# Substitutions in a minibinder against a NusG family protein

The target was the transcription termination/antitermination NusG family protein from Collinsella intestinalis.

Target sequence: MWYVIQVITGKEQKTVESILDVVPHEVLQECFFPQYTTEIKIKGQWVAIDKPMFPGYLIAVTDDPYGLDRELHKLNLFARIVSQGRVLLPLDQSDIKIIDSCTEPGHRVIPMSRGFKVGDSVSIDRGPLVGQQARIKRINRRKSTALIELNLCGRIVSARMGLALISADGGGSHIGT

Starting binder: QPLTANQRQFFAKLRNLRRVVARFARREGLSPAEERAAFRAAAREQFPDDFAEPGEDDDEIEARFSRLFARFLREN

In silico complex, binder last:
């Protein structure tokens, strides 16, 4: 089962490293923070950059969430499994599938989606957002991102994913694919 | 003086950006000075315009960015 761990925003990588260093593999199969690929401009060139999909949150894959919770309490850092009262809340299969279908263990980076803008119309034809346009709340073409809506542990949350749109005027050239 | 939540998020963004610029610099054969300039320029582009205060001119905005960026370099 997959569980959500709340951590301090900006300390995702450090916290994953500390957890993996201390927590036995028998208790923890995988710990990661989902990332997405987008792009930035450096010296006139578009360069890929990976960013946290959920700043301040990790994912843990475990069959013993209460054993994991005890191990996390031994750490000298803030890491807490999302709960309701004393019940640790797993992610449901629909939430897992959004991340697991386009990533793999050790490489939990969601790739950029691609599409076209012609006038006011947007068509996504490649990547994880194909067939997911109903989830898109906002597109930021300057930052090559889409703001999407997800249900995590019974809560509606917003997350970002990479999206490159090529316009009819030729202004949307991005990562060299 | 402790960082605000917004400044902490910006510093996390700068740590990630620095790694990407360093990788780009190795690929393109940039000198250390060129790499530092590219990192500063990229950091300035990521500096949110909504951090500008009312009545602040361009020189004041640049001064605030420069102080925050210098703090980042000292502490990271």
């Amino acid at each position: 089962m997959w569980y959500v761990i709340q951590v301090i925003t900006g300390k995702e990588q450090k916290t994953v490293e500390s957890i993996l260093d201390v927590v036995p593999h028998e208790v923890l199969q995988e710990c990661f923070f989902p990332q997405y690929t987008t792009e930035i401009k450096i010296k006139g060139q578009w360069v890929a950059i990976d960013k946290p999909m959920f700043p301040g949150y990790l994912i843990a894959v475990t069959d013993d969430p209460y054993g994991l919770d005890r191990e996390l309490h031994k750490l000298n850092l803030f890491a807490r499994i999302v709960s309701q009262g004393r019940v640790l809340l797993p992610l449901d299969q629909s939430d897992i599938k959004i991340i697991d279908s386009c990533t793999e263990p050790g490489h939990r980076v969601i790739p950029m989606s691609r599409g076209f803008k012609v006038g006011d119309s947007v068509s996504i034809d490649r990547g994880p957002l194909v067939g997911q346009q109903a989830r898109i709340k906002r597109i930021n073409r300057r930052k090559s991102t889409a703001l999407i809506e997800l249900n995590l542990c019974g809560r509606i949350v917003s997350a970002r994913m990479g999206l490159a749109l090529i316009s009819a005027d030729g202004g949307g050239s991005h990562i060299g694919t | 003086q402790p960082l605000t939540a917004n400044q902490r998020q910006f510093f996390a963004k700068l740590r990630n950006l620095r790694r990407v610029v360093a990788r780009f610099a190795r690929r393109e054969g940039l000198s250390p000075a060129e790499e530092r300039a590219a990192f500063r320029a990229a950091a300035r582009e990521q500096f949110p315009d909504d951090f500008a205060e009312p009545g602040e001119d361009d020189d004041e905005i640049e001064a605030r960015f420069s102080r925050l960026f210098a703090r980042f370099l000292r502490e990271n």

All structures and binding effects described here were computed, and none was measured.

## Step 1: N16->E + V20->F + Q46->W

N16->E + V20->F + Q46->W left the binder's predicted hold on the target much looser than that of the starting design, which remained the running best. In the binder's first helix, N16 and V20 had rested against target I49, and N16 had hydrogen-bonded to the backbone of target D50. Q46, in the second helix, had grazed target I40 and K51. The variant could not be placed reliably. Glutamate lacks asparagine's hydrogen-bond donor, and two aromatic rings may have crowded the interface.

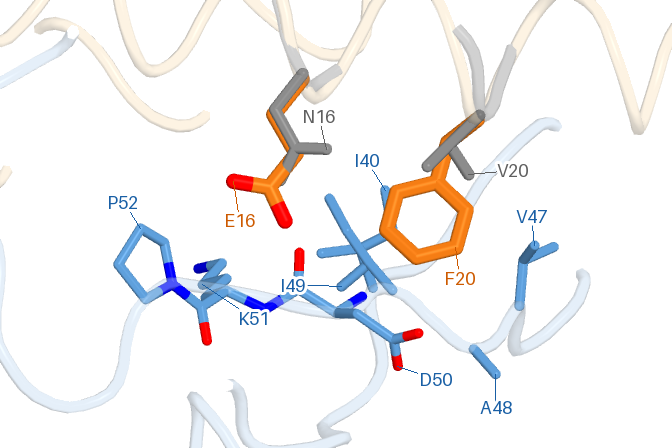
V20->F and N16->E overlaid on the earlier pose near target I49 and D50, with old side chains gray, new ones orange and target residues blue. Here and below, any dashes link polar atoms that lie close in one sampled model; the discussion ignores those that don't recur across predictions.

## Step 2: L17->I + R27->A + A38->M

For L17->I + R27->A + A38->M, the predicted outcome was a large loss of affinity, and the set was dropped. In the first helix, L17 had lightly touched target I40 and I49, and R27 had brushed target Q45. A38, in the second, had sat against target K43. With no dependable pose, added branching at 17, a lost polar group at 27 and extra bulk at 38 all remained possible causes.

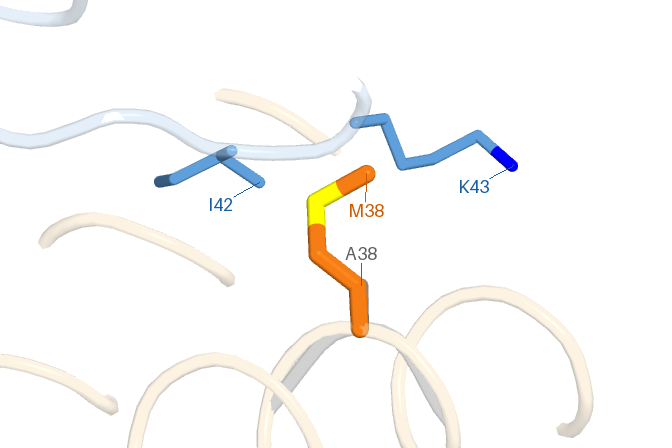
A38->M overlaid on the earlier pose beside target I42 and K43.

## Step 3: L17->N + L30->K + Q46->R

The modelled interaction with the L17->N + L30->K + Q46->R variant suffered badly, so the running best stood. No convincing complex emerged. Binder L17 had become polar beside two target isoleucines. The other substitutions put positive charges near target lysines, K43 for loop position 30 and K51 for position 46, where repulsion was plausible.

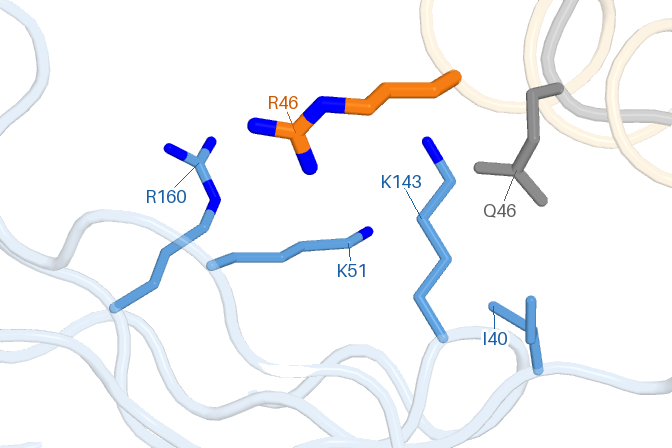
Q46->R overlaid on the earlier pose near target I40, K51, K143 and R160.

## Step 4: V20->A

V20->A greatly loosened the predicted hold and was discarded. Binder V20 had leaned on target I49, whereas the alanine variant had no trustworthy placement. The only change was the removal of two methyl groups, which suggested that this small hydrophobic contact mattered a great deal.

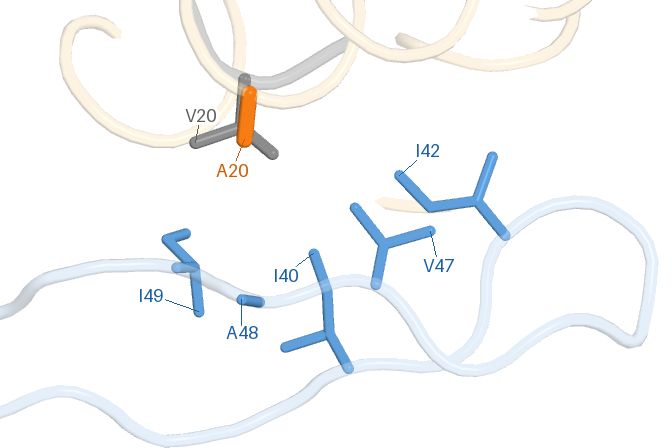
V20->A beside target I40, I42, V47 and I49.

## Step 5: Q7->D + R8->L + A42->V

Q7->D + R8->L + A42->V brought a predicted gain of affinity and became the running best. Binder position 7 had no lasting target contact before or after, and leucine at 8 gave up arginine's faint contact with target I8 and T9. In the second helix, V42 reached target I42, which alanine had not steadily touched. That hydrophobic pairing was an appealing explanation, although it was never tested alone.

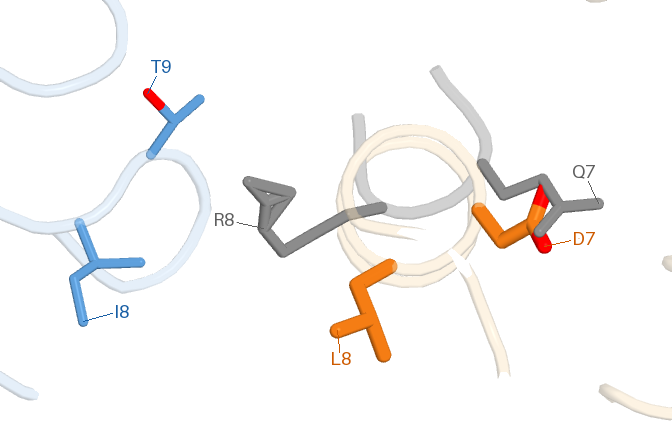
R8->L and Q7->D near target I8 and T9.

## Step 6: V20->L + E28->D + E45->N

The computed interaction suffered heavily with V20->L + E28->D + E45->N, and none was kept. Binder V20 had lain against target I49, while E28 and E45 had skimmed target Q45 and K41, respectively. The variant's position on the target was unresolved. Both glutamates had given way to shorter residues, and leucine may have fitted poorly in valine's space.

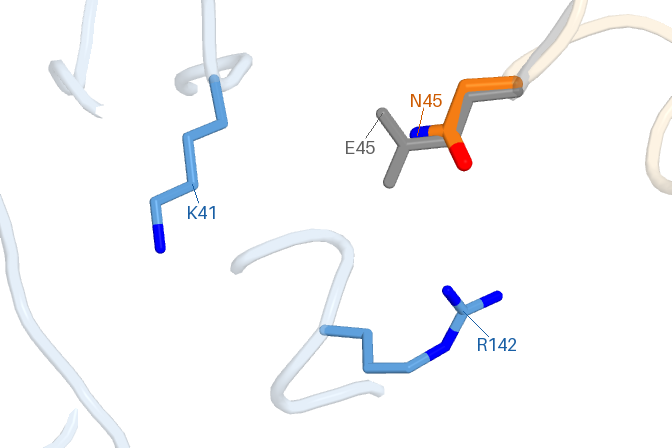
E45->N overlaid on the earlier pose near target K41 and R142.

## Step 7: F24->I + V42->H + Q46->E

F24->I + V42->H + Q46->E left the predicted hold far looser, and the running best was retained. Binder F24 had spread across target I42, K43, Q45 and V47, V42 had met target I42, and Q46 had lain at the edge of target I40, K51 and K143. No reliable pose remained. Glutamate might have suited the lysines, but two nonpolar contacts with target I42 had been altered at the same time.

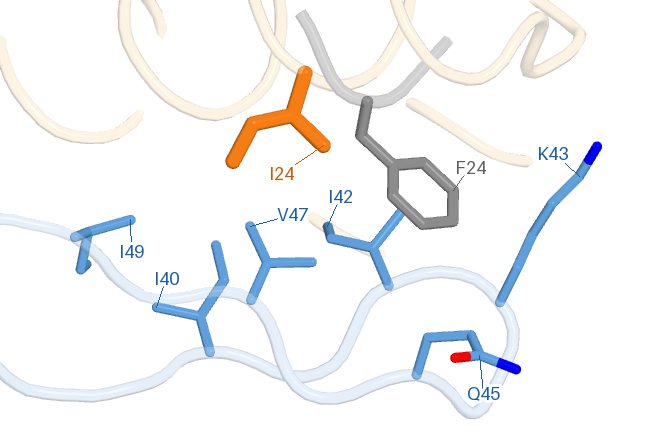
F24->I among target I42, K43, Q45 and V47.

## Step 8: L8->R

For L8->R, the prediction was a loss of affinity, so leucine stayed. L8 had made no steady target contact, and the restored arginine only brushed target K11. Bringing like charges together may have cost something in this pose, but so slight a contact did not clearly explain the result.

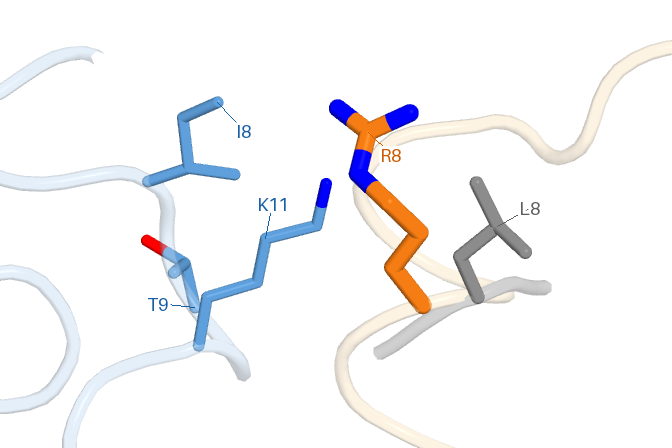
L8->R near target I8, T9 and K11.

## Step 9: N16->F

The predicted interaction with the N16->F variant suffered severely, and it was set aside. The model found no secure placement for it. Binder N16 had touched target I49 and bonded to the backbone of target D50. Neither phenylalanine nor the glutamate of step 1 could donate a side-chain hydrogen bond, which pointed to a need for the small amide here.

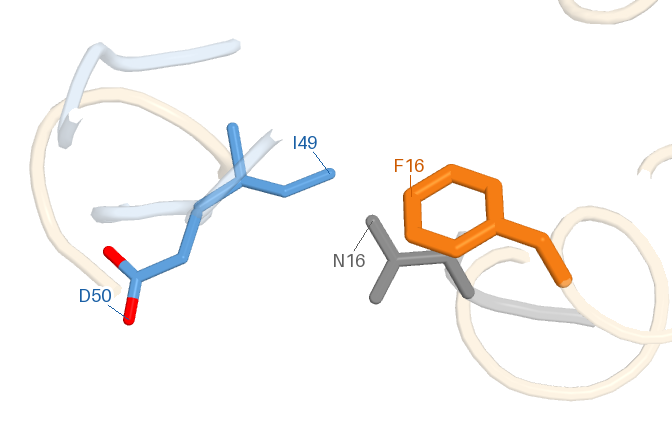
N16->F overlaid on the earlier pose beside target I49 and D50.

## Step 10: F24->L

F24->L made the modelled hold much looser and was not kept. Phenylalanine had covered target I42, K43, Q45 and V47, but leucine yielded no credible complex. Like the isoleucine in step 7, it preserved hydrophobic character, so this patch seemed to require the broad, flat ring itself.

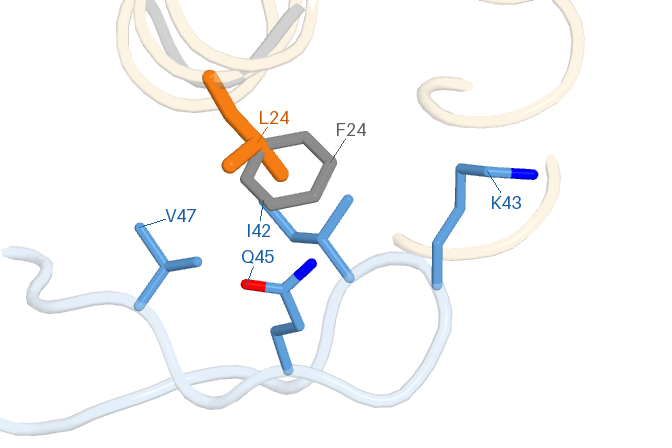
F24->L overlaid on the earlier pose at target I42, K43, Q45 and V47.

## Step 11: L30->M

L30->M gave essentially no change in predicted affinity, and the running best kept its leucine. Either side chain in this binder loop rested against target K43, although binder A38 lost its contact with that lysine in the variant. Both residues could plausibly cover the hydrocarbon stretch of the lysine.

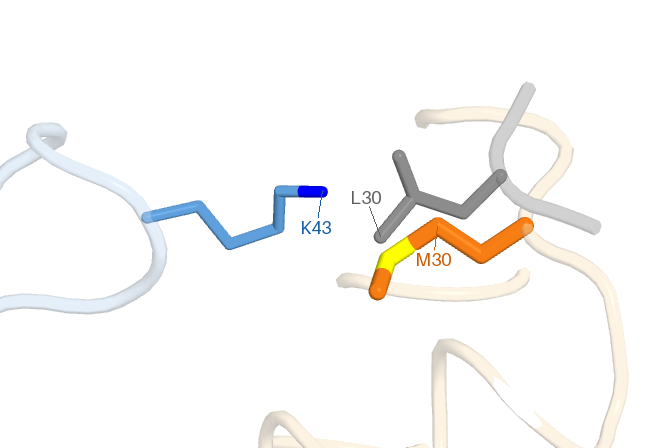
L30->M beside target K43.

## Step 12: K13->F

The computed interaction benefited from K13->F, which was carried forward. Lysine at this first-helix position had made no lasting target contact, whereas phenylalanine settled against target I49, and binder N16 ceased to do so. Binder E28 also gained a hydrogen bond to target Q45, and binder D50 a salt bridge to target K51. The ring probably covered the isoleucine better, and the distant gains suggested a small reseating of the binder.

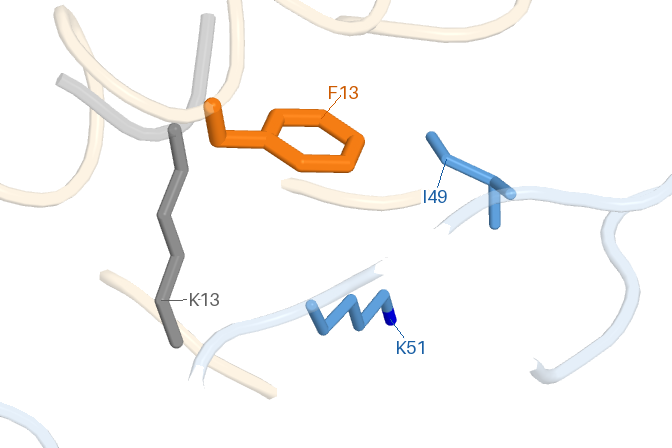
K13->F near target I49 and K51.

## Step 13: L8->R + A52->P

L8->R + A52->P loosened the predicted hold sharply, and the pair was dropped. In the running best, binder L8 now lay against target K11, while A52 sat in a loop without steady target contact. The variant had no dependable pose. Proline may have restricted the loop's backbone, but its effect could not be separated from the arginine's.

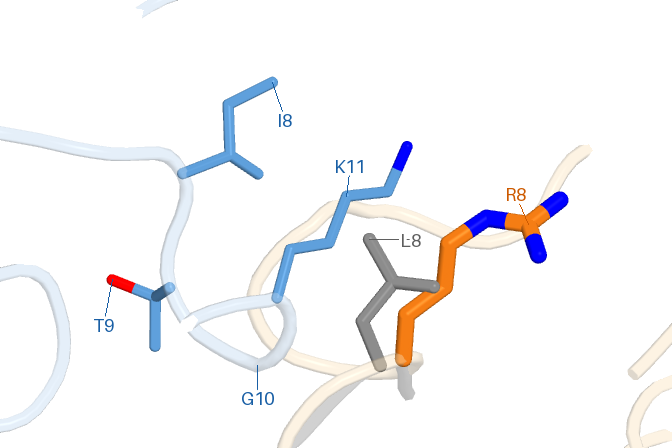
L8->R overlaid on the earlier pose near target I8, T9, G10 and K11.

## Step 14: L8->I + R23->L + R27->Q

For L8->I + R23->L + R27->Q, a large loss of affinity was predicted, leaving the running best in place. Along the first helix, L8 had contacted target K11, R23 had grazed target A48, and R27 had by now formed a hydrogen bond to target Q45. The variant could not be positioned with confidence. The shorter glutamine may have missed Q45, and removing two arginines also changed the helix's charge.

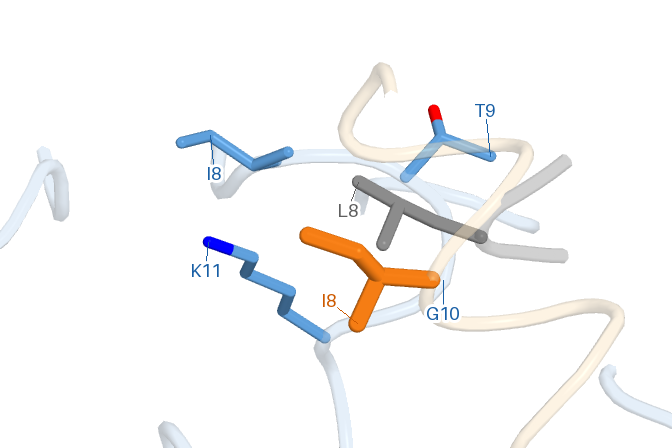
L8->I overlaid on the earlier pose near target I8, T9, G10 and K11.

## Step 15: L8->R + P48->R

The modelled interaction with the L8->R + P48->R variant benefited, making it the running best. Binder R8 kept leucine's contact with target K11 and added a hydrogen bond to the backbone of target T9. Position 48 had no steady target contact either way, though removing proline may have let the second helix adjust. Since L8->R had fared worse in steps 8 and 13, its value apparently depended on the surrounding sequence.

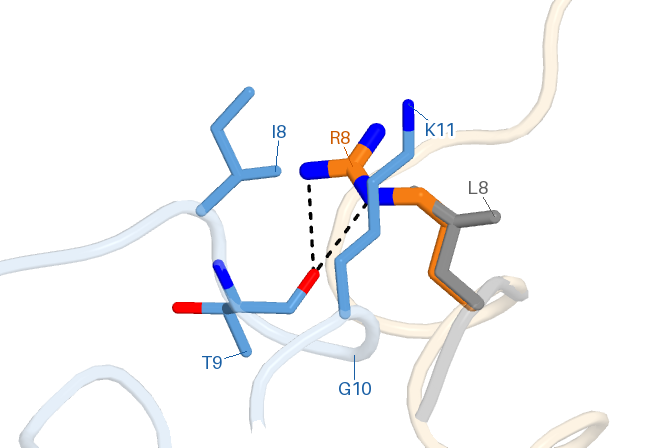
L8->R beside target I8, T9, G10 and K11.

## Step 16: A38->E

A38->E left the predicted hold about as it was and was not adopted. Glutamate lay against target K43 as alanine had, and binder R8 picked up a contact with target G10. No salt bridge to K43 appeared, which may explain why the complementary charge brought no advantage.

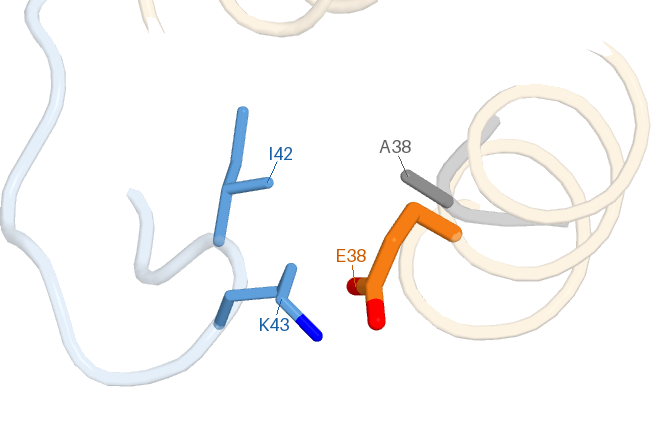
A38->E beside target I42 and K43.

## Step 17: E28->A + A38->R

The predicted outcome of E28->A + A38->R was a large loss of affinity, and both were discarded. Alanine at 28 lost the hydrogen bond to target Q45, while arginine at 38 still touched target K43. Binder R8 traded target K11 for I8, and binder F13 reached target K51. The missing bond and the positive charge beside K43 were both plausible causes.

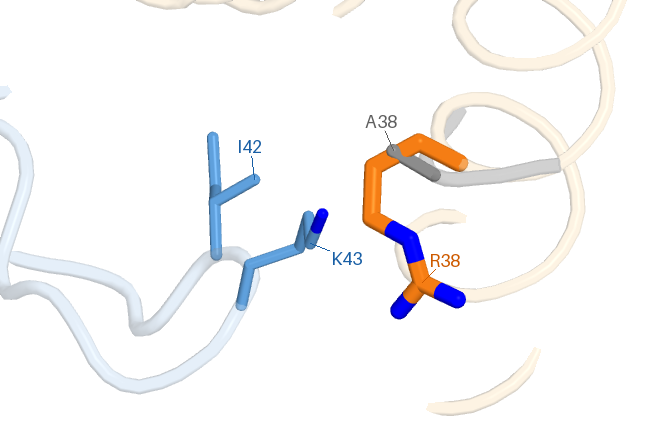
A38->R beside target I42 and K43.

## Step 18: A5->Y + E28->R

The computed interaction suffered with A5->Y + E28->R, so the running best stood. Tyrosine, early in the first helix, made fuller contact with target T9 than alanine had. R28 preserved a hydrogen bond to target Q45, and binder F13 again reached target K51. However, binder R8 lost both its bond to the T9 backbone and its contact with K11, perhaps displaced by the tyrosine.

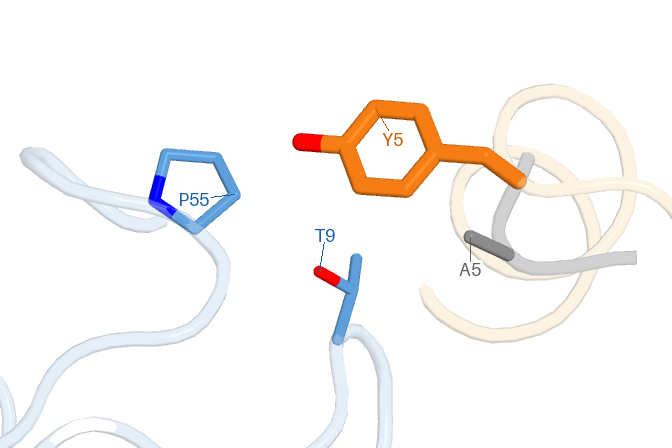
A5->Y near target T9 and P55.

## The final design

The best design came from step 15. It carried Q7->D + K13->F + A42->V + P48->R, with position 8 back at its original arginine. It was predicted to bind far better than the start, and its interface was modelled with confidence.

Final binder: QPLTANDRQFFAFLRNLRRVVARFARREGLSPAEERAAFRAVAREQFRDDFAEPGEDDDEIEARFSRLFARFLREN

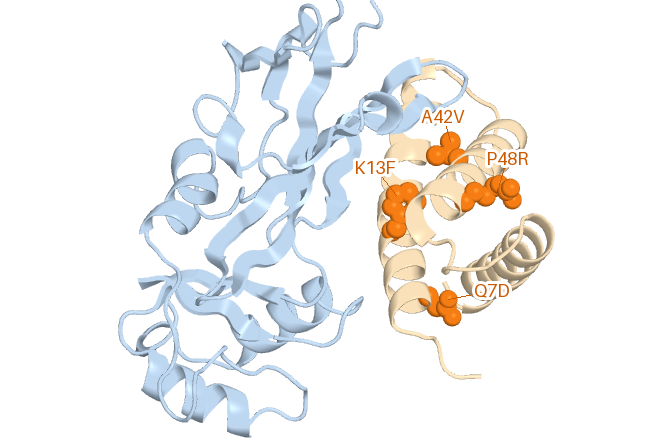
The whole final complex, with the target pale blue, the binder pale orange and side chains that differ from the start as orange spheres.

## What this target wants from a binder

The predictions favored close hydrophobic packing on the target's strands: binder F13 and V20 against target I49, binder F24 across target I42, K43, Q45 and V47, and binder V42 against target I42. Single substitutions supported aromatic rings at 13 and 24, valine over alanine at 20, and asparagine over phenylalanine at 16, where it bonded to the backbone of target D50.

Polar contacts surrounded that core. Binder R27 and E28 bonded to target Q45, and binder Q46 to target K51. Binder D49 formed a salt bridge to target R142 and a backbone hydrogen bond to K143, while binder D50 bridged to target K51 and K143. These aspartates suited the basic patch but were never varied. At the target's loop, binder Q9 rested against T9, and binder R8 bonded to its backbone, though arginine was favored only in context.

Beside target K43, the predictions tolerated leucine or methionine at binder position 30 and alanine or glutamate at 38. They argued against shrinking V20, replacing the F24 ring with an aliphatic side chain, or losing the N16 amide. More tentatively, since these changes came only in combinations, they disfavored enlarging V20, adding positive charge at 30, 38 or 46, and shortening the side chains that reached target Q45.